Shaping a minibinder against chaperonin GroS

A phenylalanine in a loop of the target, a eukaryotic chaperonin GroS, is the landmark of this site. It follows a run of aliphatic residues and a proline, and arginines lie close by in the sequence, so a binder meets both greasy and charged chemistry here.

The target sequence is: MSVSGAVKRIIPLFDRVLVQRVKAAERTASGLYIPEKSQETLNEAVVVAVGPGAPDKDGVVRPVAVKEGERILLPPYGGNSVKVGDQEYFLYRDSEILAKLSE

The starting design, a helical minibinder of 79 residues, is: NEEDAAAEAGFPPAQLFIFALFREEFRGYSLRQLRGYRRFFKRLIRERGDELSDPQLRVFRRFVQILARAIREKARALQ

Folding the sequences together gives this model.
């Protein structure tokens, strides 16, 4: 998966993570709705950029747990759509990430 | 507003969208939270600024300004 130069200039804030979802093509302009099983697998994403982390209640900075290039699992909901050029990305909170996926 | 537009000239549209998301989220934050977050980003810039790229510094400095205004607006609303 490649990342355009414009996306590299987008800097998430706090504990936000910018991601690009995998398998979005099955939810294409045709409007074809893929069954529940496919929707769950379509919530894989690749981390494109990470924020600096956020302080907790005691002021201790908790860095984002994921790094650029890692594959992750997201819930089927949440996130904010962010368009960069012709590409759609999503901004999630670090705490919304369900898992890191192995290579 | 025009102050934001002038200060945010030169940022990519997606970055402006991220700023807008946090402006909206800050409306629900307490004054104590906003002050703590502003202090955090000021410290980040001061202590780790040599590790940040120029684009990161521009974004973080702008975010400090956004927090400062949110603090002023929240304080005024509690008057």
């Amino acid at each position: 998966m490649s990342v355009s130069g414009a996306v590299k200039r987008i800097i998430p804030l706090f504990d936000r993570v910018l991601v690009q979802r995998v398998k979005a093509a099955e939810r294409t302009a045709s409007g074809l709705y893929i069954p529940e099983k496919s929707q769950e697998t379509l919530n894989e994403a690749v981390v494109v950029a990470v924020g600096p982390g956020a302080p907790d209640k005691d002021g201790v900075v908790r860095p984002v747990a994921v790094k650029e290039g890692e594959r992750i699992l997201l819930p089927p909901y949440g996130g904010n759509s962010v368009k960069v050029g012709d590409q759609e990305y999503f901004l999630y909170r670090d705490s919304e990430i369900l898992a890191k996926l192995s290579e | 507003n025009e102050e934001d537009a002038a200060a945010e000239a030169g940022f990519p549209p997606a970055q402006l969208f991220i700023f807008a998301l946090f402006r909206e989220e800050f409306r629900g934050y307490s004054l104590r939270q906003l002050r703590g977050y502003r202090r955090f980003f000021k410290r980040l810039i001061r202590e780790r600024g040599d590790e940040l790229s120029d684009p990161q510094l521009r974004v973080f400095r702008r975010f400090v300004q956004i927090l400062a205004r949110a603090i002023r607006e929240k304080a005024r609303a509690l008057q």

Every structure and change in binding described here is a computational prediction, and none has been observed in an experiment. Each step makes one or two replacements in the incumbent, the best design so far, and is judged against it. The starting design has no reliably predicted position on the target.

What does E25Y, in the binder's second helix, do? Predicted binding is about the same. Neither the glutamate design nor the tyrosine design docks convincingly, so there are no contacts to compare. The starting design remains the incumbent.

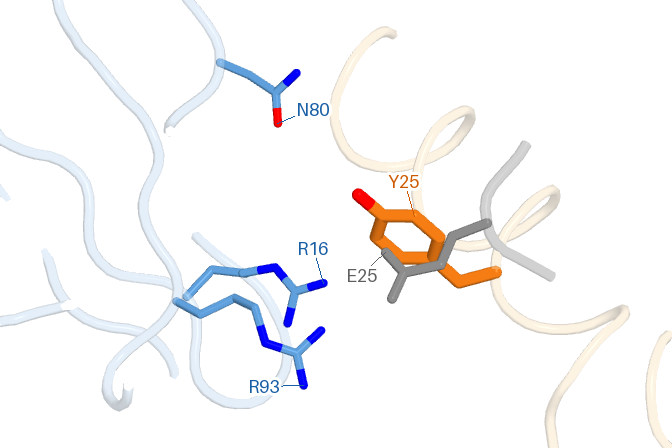
E25Y is shown with the old side chain in gray, the new one in orange, and target residues R16, N80 and R93 in blue. These views use one predicted model apiece and draw its polar contacts as dashes; the text follows the consensus of the predictions, so the two can differ.

What follows from P55D, in the fourth helix? The design is predicted to bind much more tightly and becomes the incumbent. The binder now takes a definite position, with its D55 lying against target R9 in a salt bridge. The charge pair plausibly helps to anchor it, and removing a proline may also suit the helix.

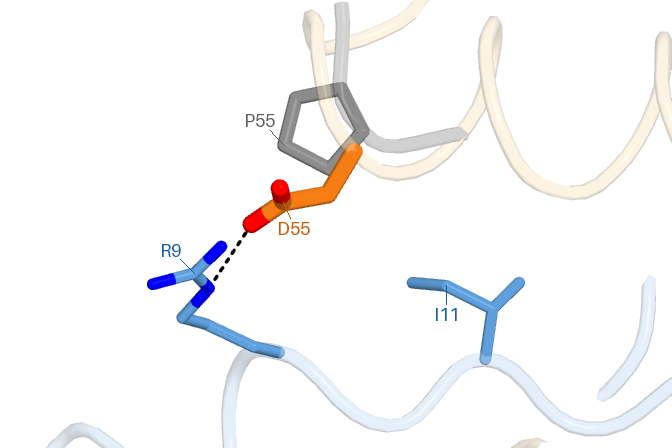
P55D is shown with target R9 and I11.

How does I18F, in the second helix, fare? This variant is expected to be a much weaker binder. The incumbent's I18 rests against target L13, whereas the phenylalanine version cannot be placed with confidence. Both side chains are hydrophobic, so the likely difficulty is the size and shape of the ring.

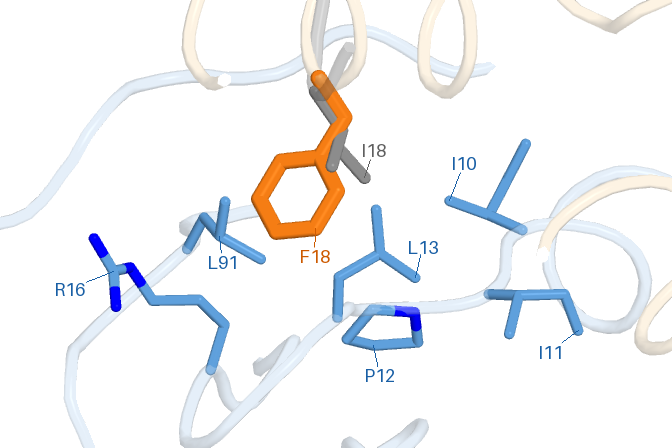
I18F is overlaid on the earlier design's pose, among target I10, I11, P12, L13, R16 and L91.

What happens when Q15V in the second helix is paired with D55F in the fourth? Predicted binding is far weaker, and no dependable complex forms. In the incumbent, Q15 touches target I11 and hydrogen bonds to its backbone, while binder D55 pairs with target R9. Neither new side chain can supply those polar interactions, although this step cannot divide the blame between them.

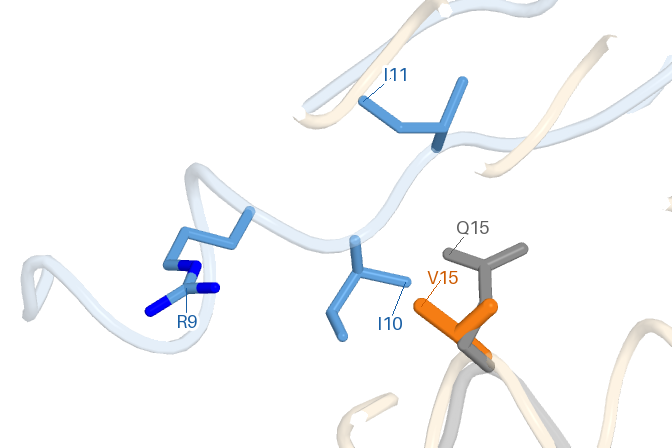
Q15V is overlaid on the earlier design's pose, beside target R9, I10 and I11.

And F17H in the second helix, together with Q56I in the fourth? The modelled interface deteriorates sharply. Beforehand, binder F17 lies against target N80 and V82, and binder Q56 against target I11; afterwards the binder has no settled position. Histidine may be too polar for the patch, or a branched isoleucine may fit poorly, but neither is tested alone.

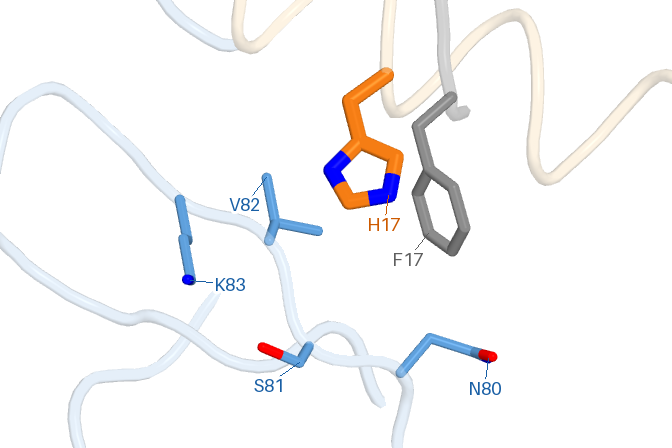
F17H is shown with target N80, S81, V82 and K83.

What does D55L do by itself? The variant is predicted to bind more weakly. Leucine still meets target R9 and also reaches target I11, but the salt bridge is gone. The added nonpolar contact apparently does not repay the loss of the charge pair, and the incumbent keeps D55.

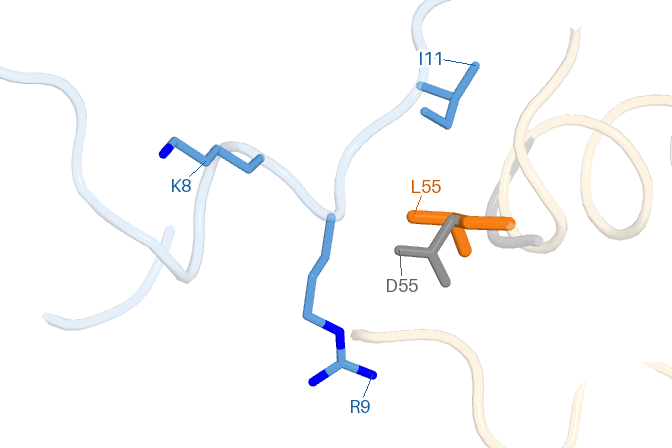
D55L is shown with target K8, R9 and I11.

How does the design respond to Q15Y? Predicted binding is much weaker. With glutamine, the binder hydrogen bonds to the backbone of target I11; with tyrosine, its whole placement is uncertain. Tyrosine can form hydrogen bonds too, but its hydroxyl sits at the end of a rigid ring and probably cannot stand in for the amide.

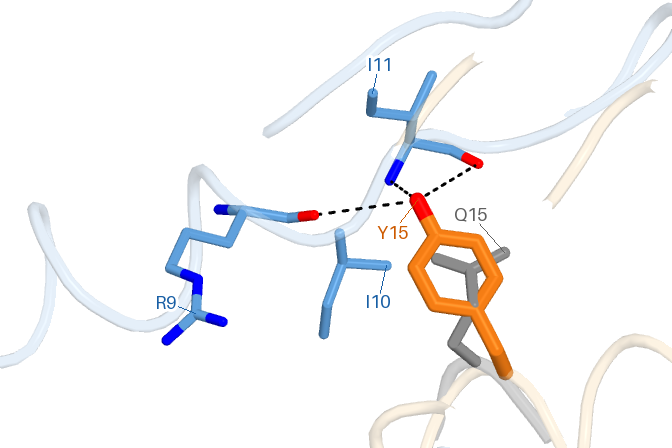
Q15Y is shown with target R9, I10 and I11.

What comes of E25N and F26Y, neighbours in the second helix? The pair is expected to make a far weaker binder, with no trustworthy docking. In the incumbent, E25 forms salt bridges with target R16 and R93, and binder F26 leans on target F14. Asparagine is shorter than glutamate and uncharged, while tyrosine adds a hydroxyl at a nonpolar contact. Either could be responsible.

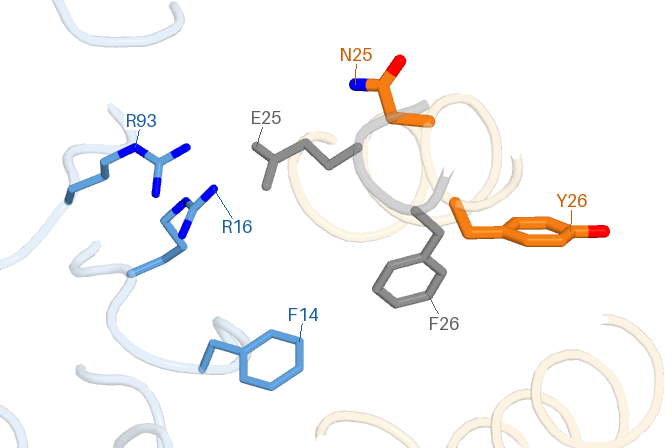
E25N and F26Y are overlaid on the earlier design's pose, with target F14, R16 and R93.

What about F26A alone? The modelled interface improves greatly, and this variant becomes the incumbent. Alanine only grazes target F14, where the phenylalanine made fuller contact, but the surroundings rearrange. Binder I18, L21 and E25 gain contacts with target P12, L13 and F14, respectively, while binder F19, F22 and F40 lose theirs with target L13, R16 and P55. A reasonable inference is that removing the ring lets the helix settle better along the target loop.

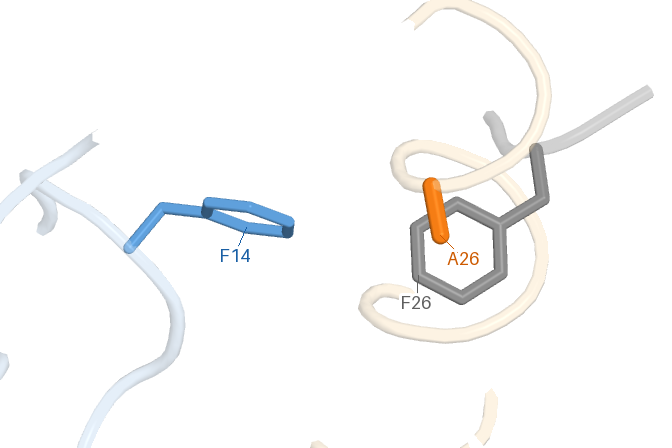
F26A is shown with target F14.

What is the effect of F17Y in the second helix with F41R in the third? The design is predicted to bind much more weakly. Binder Y17 retains the contacts with target N80 and V82 and adds a hydrogen bond to the former, and binder R41 still meets target P52. Elsewhere, binder Y37 moves its hydrogen bond from the backbone of target G53 to that of F14, and binder P12 and D55 lose packing against target I10 and R9. Other contacts are gained, so the changes do not clearly explain the result, though placing a charge against a nonpolar proline may be costly.

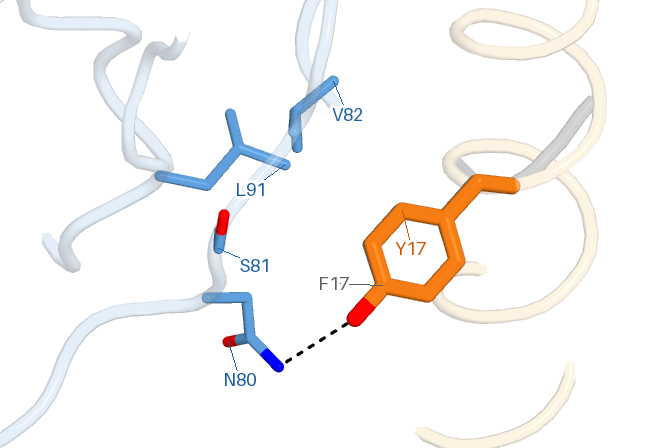
F17Y is shown with target N80, S81, V82 and L91.

How does F40Y, in the third helix, compare? Predicted binding is weaker. Binder F40 touches target P52 and V61, while tyrosine keeps only V61. The hydroxyl may be awkward among this incumbent's particular side chains, but the lost contact need not be the cause.

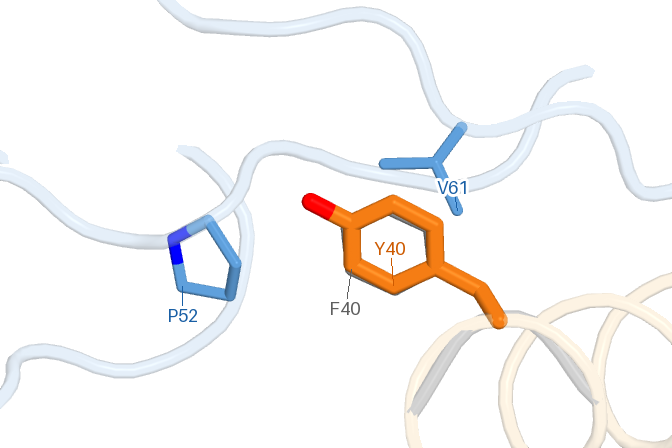
F40Y is shown with target P52 and V61.

What do A14E and Q15F do together in the second helix? The modelled interface deteriorates greatly. Binder position 14 trades contact with target I10 for a salt bridge to target R9, and binder F15 has no lasting contact in place of the hydrogen bond to target I11. Binder P12, F17 and I18 also lose target I10, V82 and P12, respectively, although binder F63 gains target L13. The missing glutamine is a likely contributor, as every variant that replaces it fares badly.

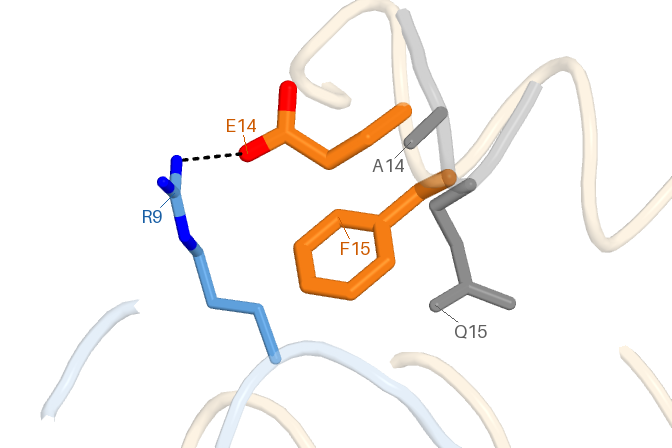
A14E and Q15F are shown near target R9, with the old binder overlaid on the new pose.

Where does F40V lead? It is expected to give a much weaker binder, for which no reliable position emerges. Valine is probably too short to span target P52 and V61 as the phenylalanine does, and its branching near the backbone is generally less favourable in a helix.

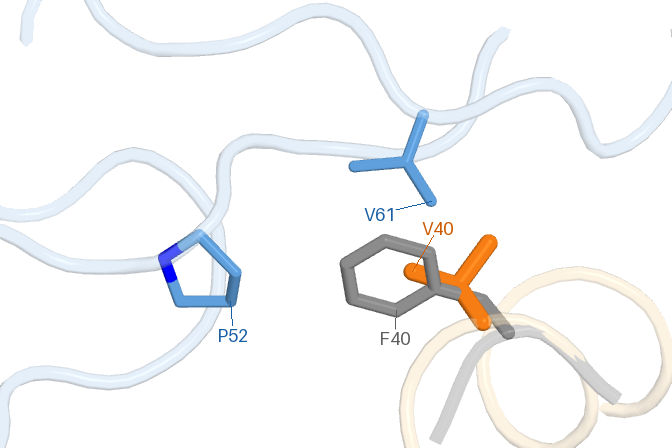
F40V is shown with target P52 and V61.

What happens with F41L in the third helix and F63A in the fourth? The design is predicted to bind far more tightly, and both replacements pass into the incumbent. Binder L41 only brushes target P52, which F41 lay against. Binder F63 had skimmed target I11, P12 and L13, whereas A63 sits against L13. Binder F17 and F19 gain target L91 and L13, and binder Y37 gains a hydrogen bond to the backbone of target F14, while binder L21 loses target L13. Less bulk seems to allow a better overall fit, but neither replacement can be credited separately.

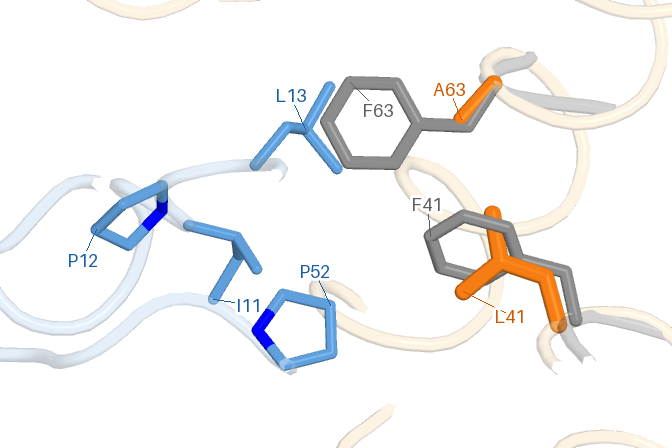
F63A and F41L are shown with target I11, P12, L13 and P52.

What does S53D, in a binder loop, do? Predicted binding hardly changes, and the incumbent stays. Serine has no consistent partner on the target, whereas aspartate forms a salt bridge with target R9. Binder D55 gains contact with target K8 and a hydrogen bond to the backbone of target R9, and binder R58 no longer crowds that arginine with a like charge. These changes look helpful, but perhaps add little when binder D55 already supplies a countercharge.

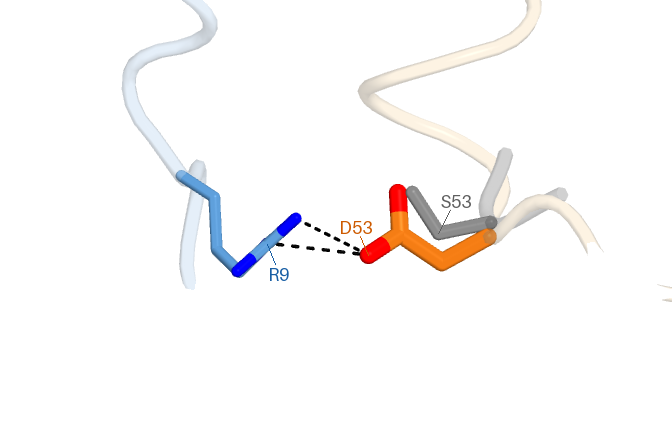
S53D is shown with target R9.

How does F22M, in the second helix, turn out? The variant is predicted to bind about as tightly and is not carried forward. Methionine covers target L13 and F14 as phenylalanine does, although binder F40 slips off target P52. This position appears to accept a flexible hydrophobic chain as readily as a ring.

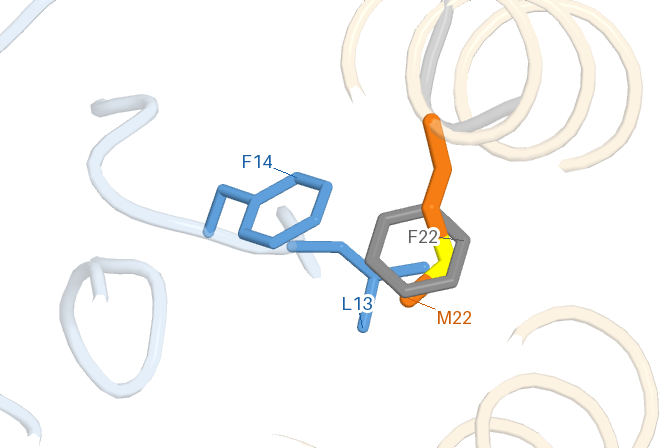
F22M is shown with target L13 and F14.

What does F40Y do in the present incumbent? The modelled interface is about as good, and binder F40 stays. Tyrosine again keeps target V61 and gives up target P52, this time without the earlier penalty. That contact alone therefore cannot explain both outcomes; the smaller side chains now at binder positions 41 and 63 may leave more room to adjust.

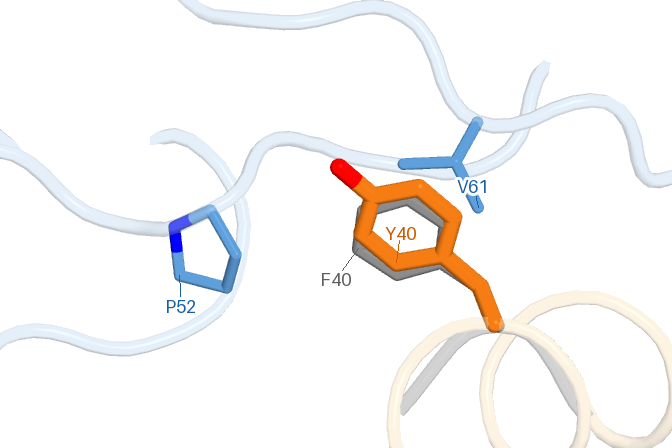
F40Y is shown beside target P52 and V61.

And Y29L, in the loop after the second helix? Predicted binding is essentially level, so the incumbent is retained. Binder Y29 contacts target F14 and P55, while leucine reaches only F14. Binder Y37 and L41 pick up contacts with target G53 and P52, which may offset the loss.

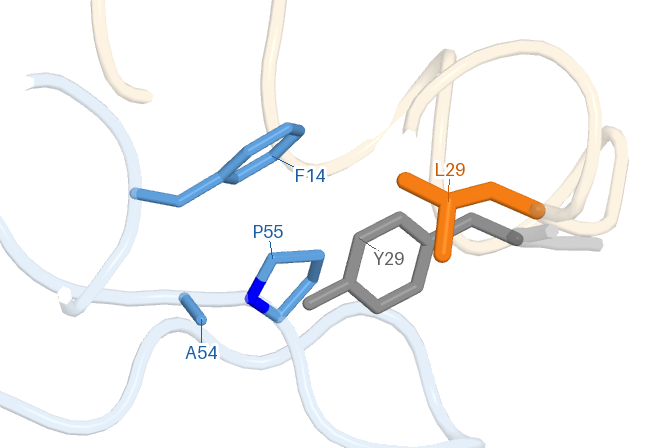
Y29L is shown with target F14, A54 and P55.

What results from combining Y29K with F40Y? The variant is expected to be a similarly strong binder and does not displace the incumbent. Binder K29 keeps target F14 but not P55, and binder Y40 keeps target V61 but not P52. Binder Y37 and L41 again gain target G53 and P52. The hydrocarbon stem of lysine may serve against the target's ring much as leucine does.

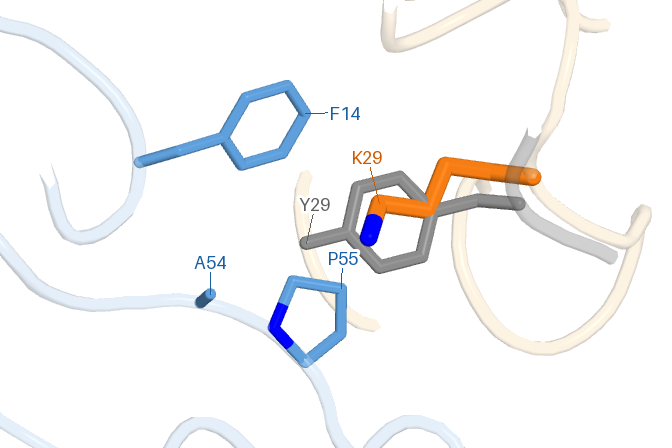
Y29K is shown with target F14, A54 and P55.

The best design overall carries P55D, F26A, F41L and F63A, and is predicted to bind far more tightly than the start, with a confidently modelled interface. Its sequence is: NEEDAAAEAGFPPAQLFIFALFREEARGYSLRQLRGYRRFLKRLIRERGDELSDDQLRVFRRAVQILARAIREKARALQ

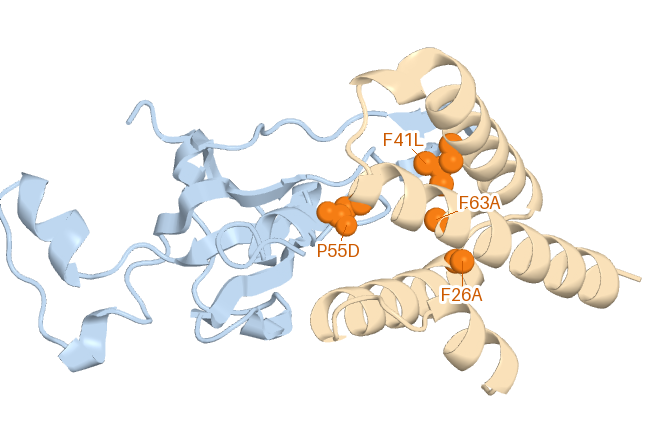
The whole final complex is shown with the target in pale blue, the binder in pale orange, and side chains that differ from the start as orange spheres.

The predictions favor a binder that lays well-fitted hydrophobic side chains along the target loop from I10 to F14. Binder I18, F19, F22, V59 and F60 provide much of that surface, and binder F17 extends it to target N80, V82 and L91. Size matters: the models prefer isoleucine to phenylalanine at binder position 18, alanine at 26, and leucine at 41 together with alanine at 63. Binder position 40, facing target P52 and V61, does better with an aromatic ring than with valine, and phenylalanine is the safer choice. Binder positions 22 and 29 are more forgiving, accepting methionine at the former and leucine or lysine at the latter.

Around that surface, the predictions favor specific polar partners: an aspartate at binder position 55 for target R9, and a glutamine at binder position 15 for the backbone of target I11. The best model also pairs binder E25 with target R16 and R93, and uses binder Q33 and Y37 for hydrogen bonds to the target backbone, although no step isolates the worth of these interactions. What to avoid, by these predictions, is extra bulk against the target loop, the loss of binder Q15 or D55, and the assumption that a new salt bridge or hydrogen bond must improve the fit as a whole.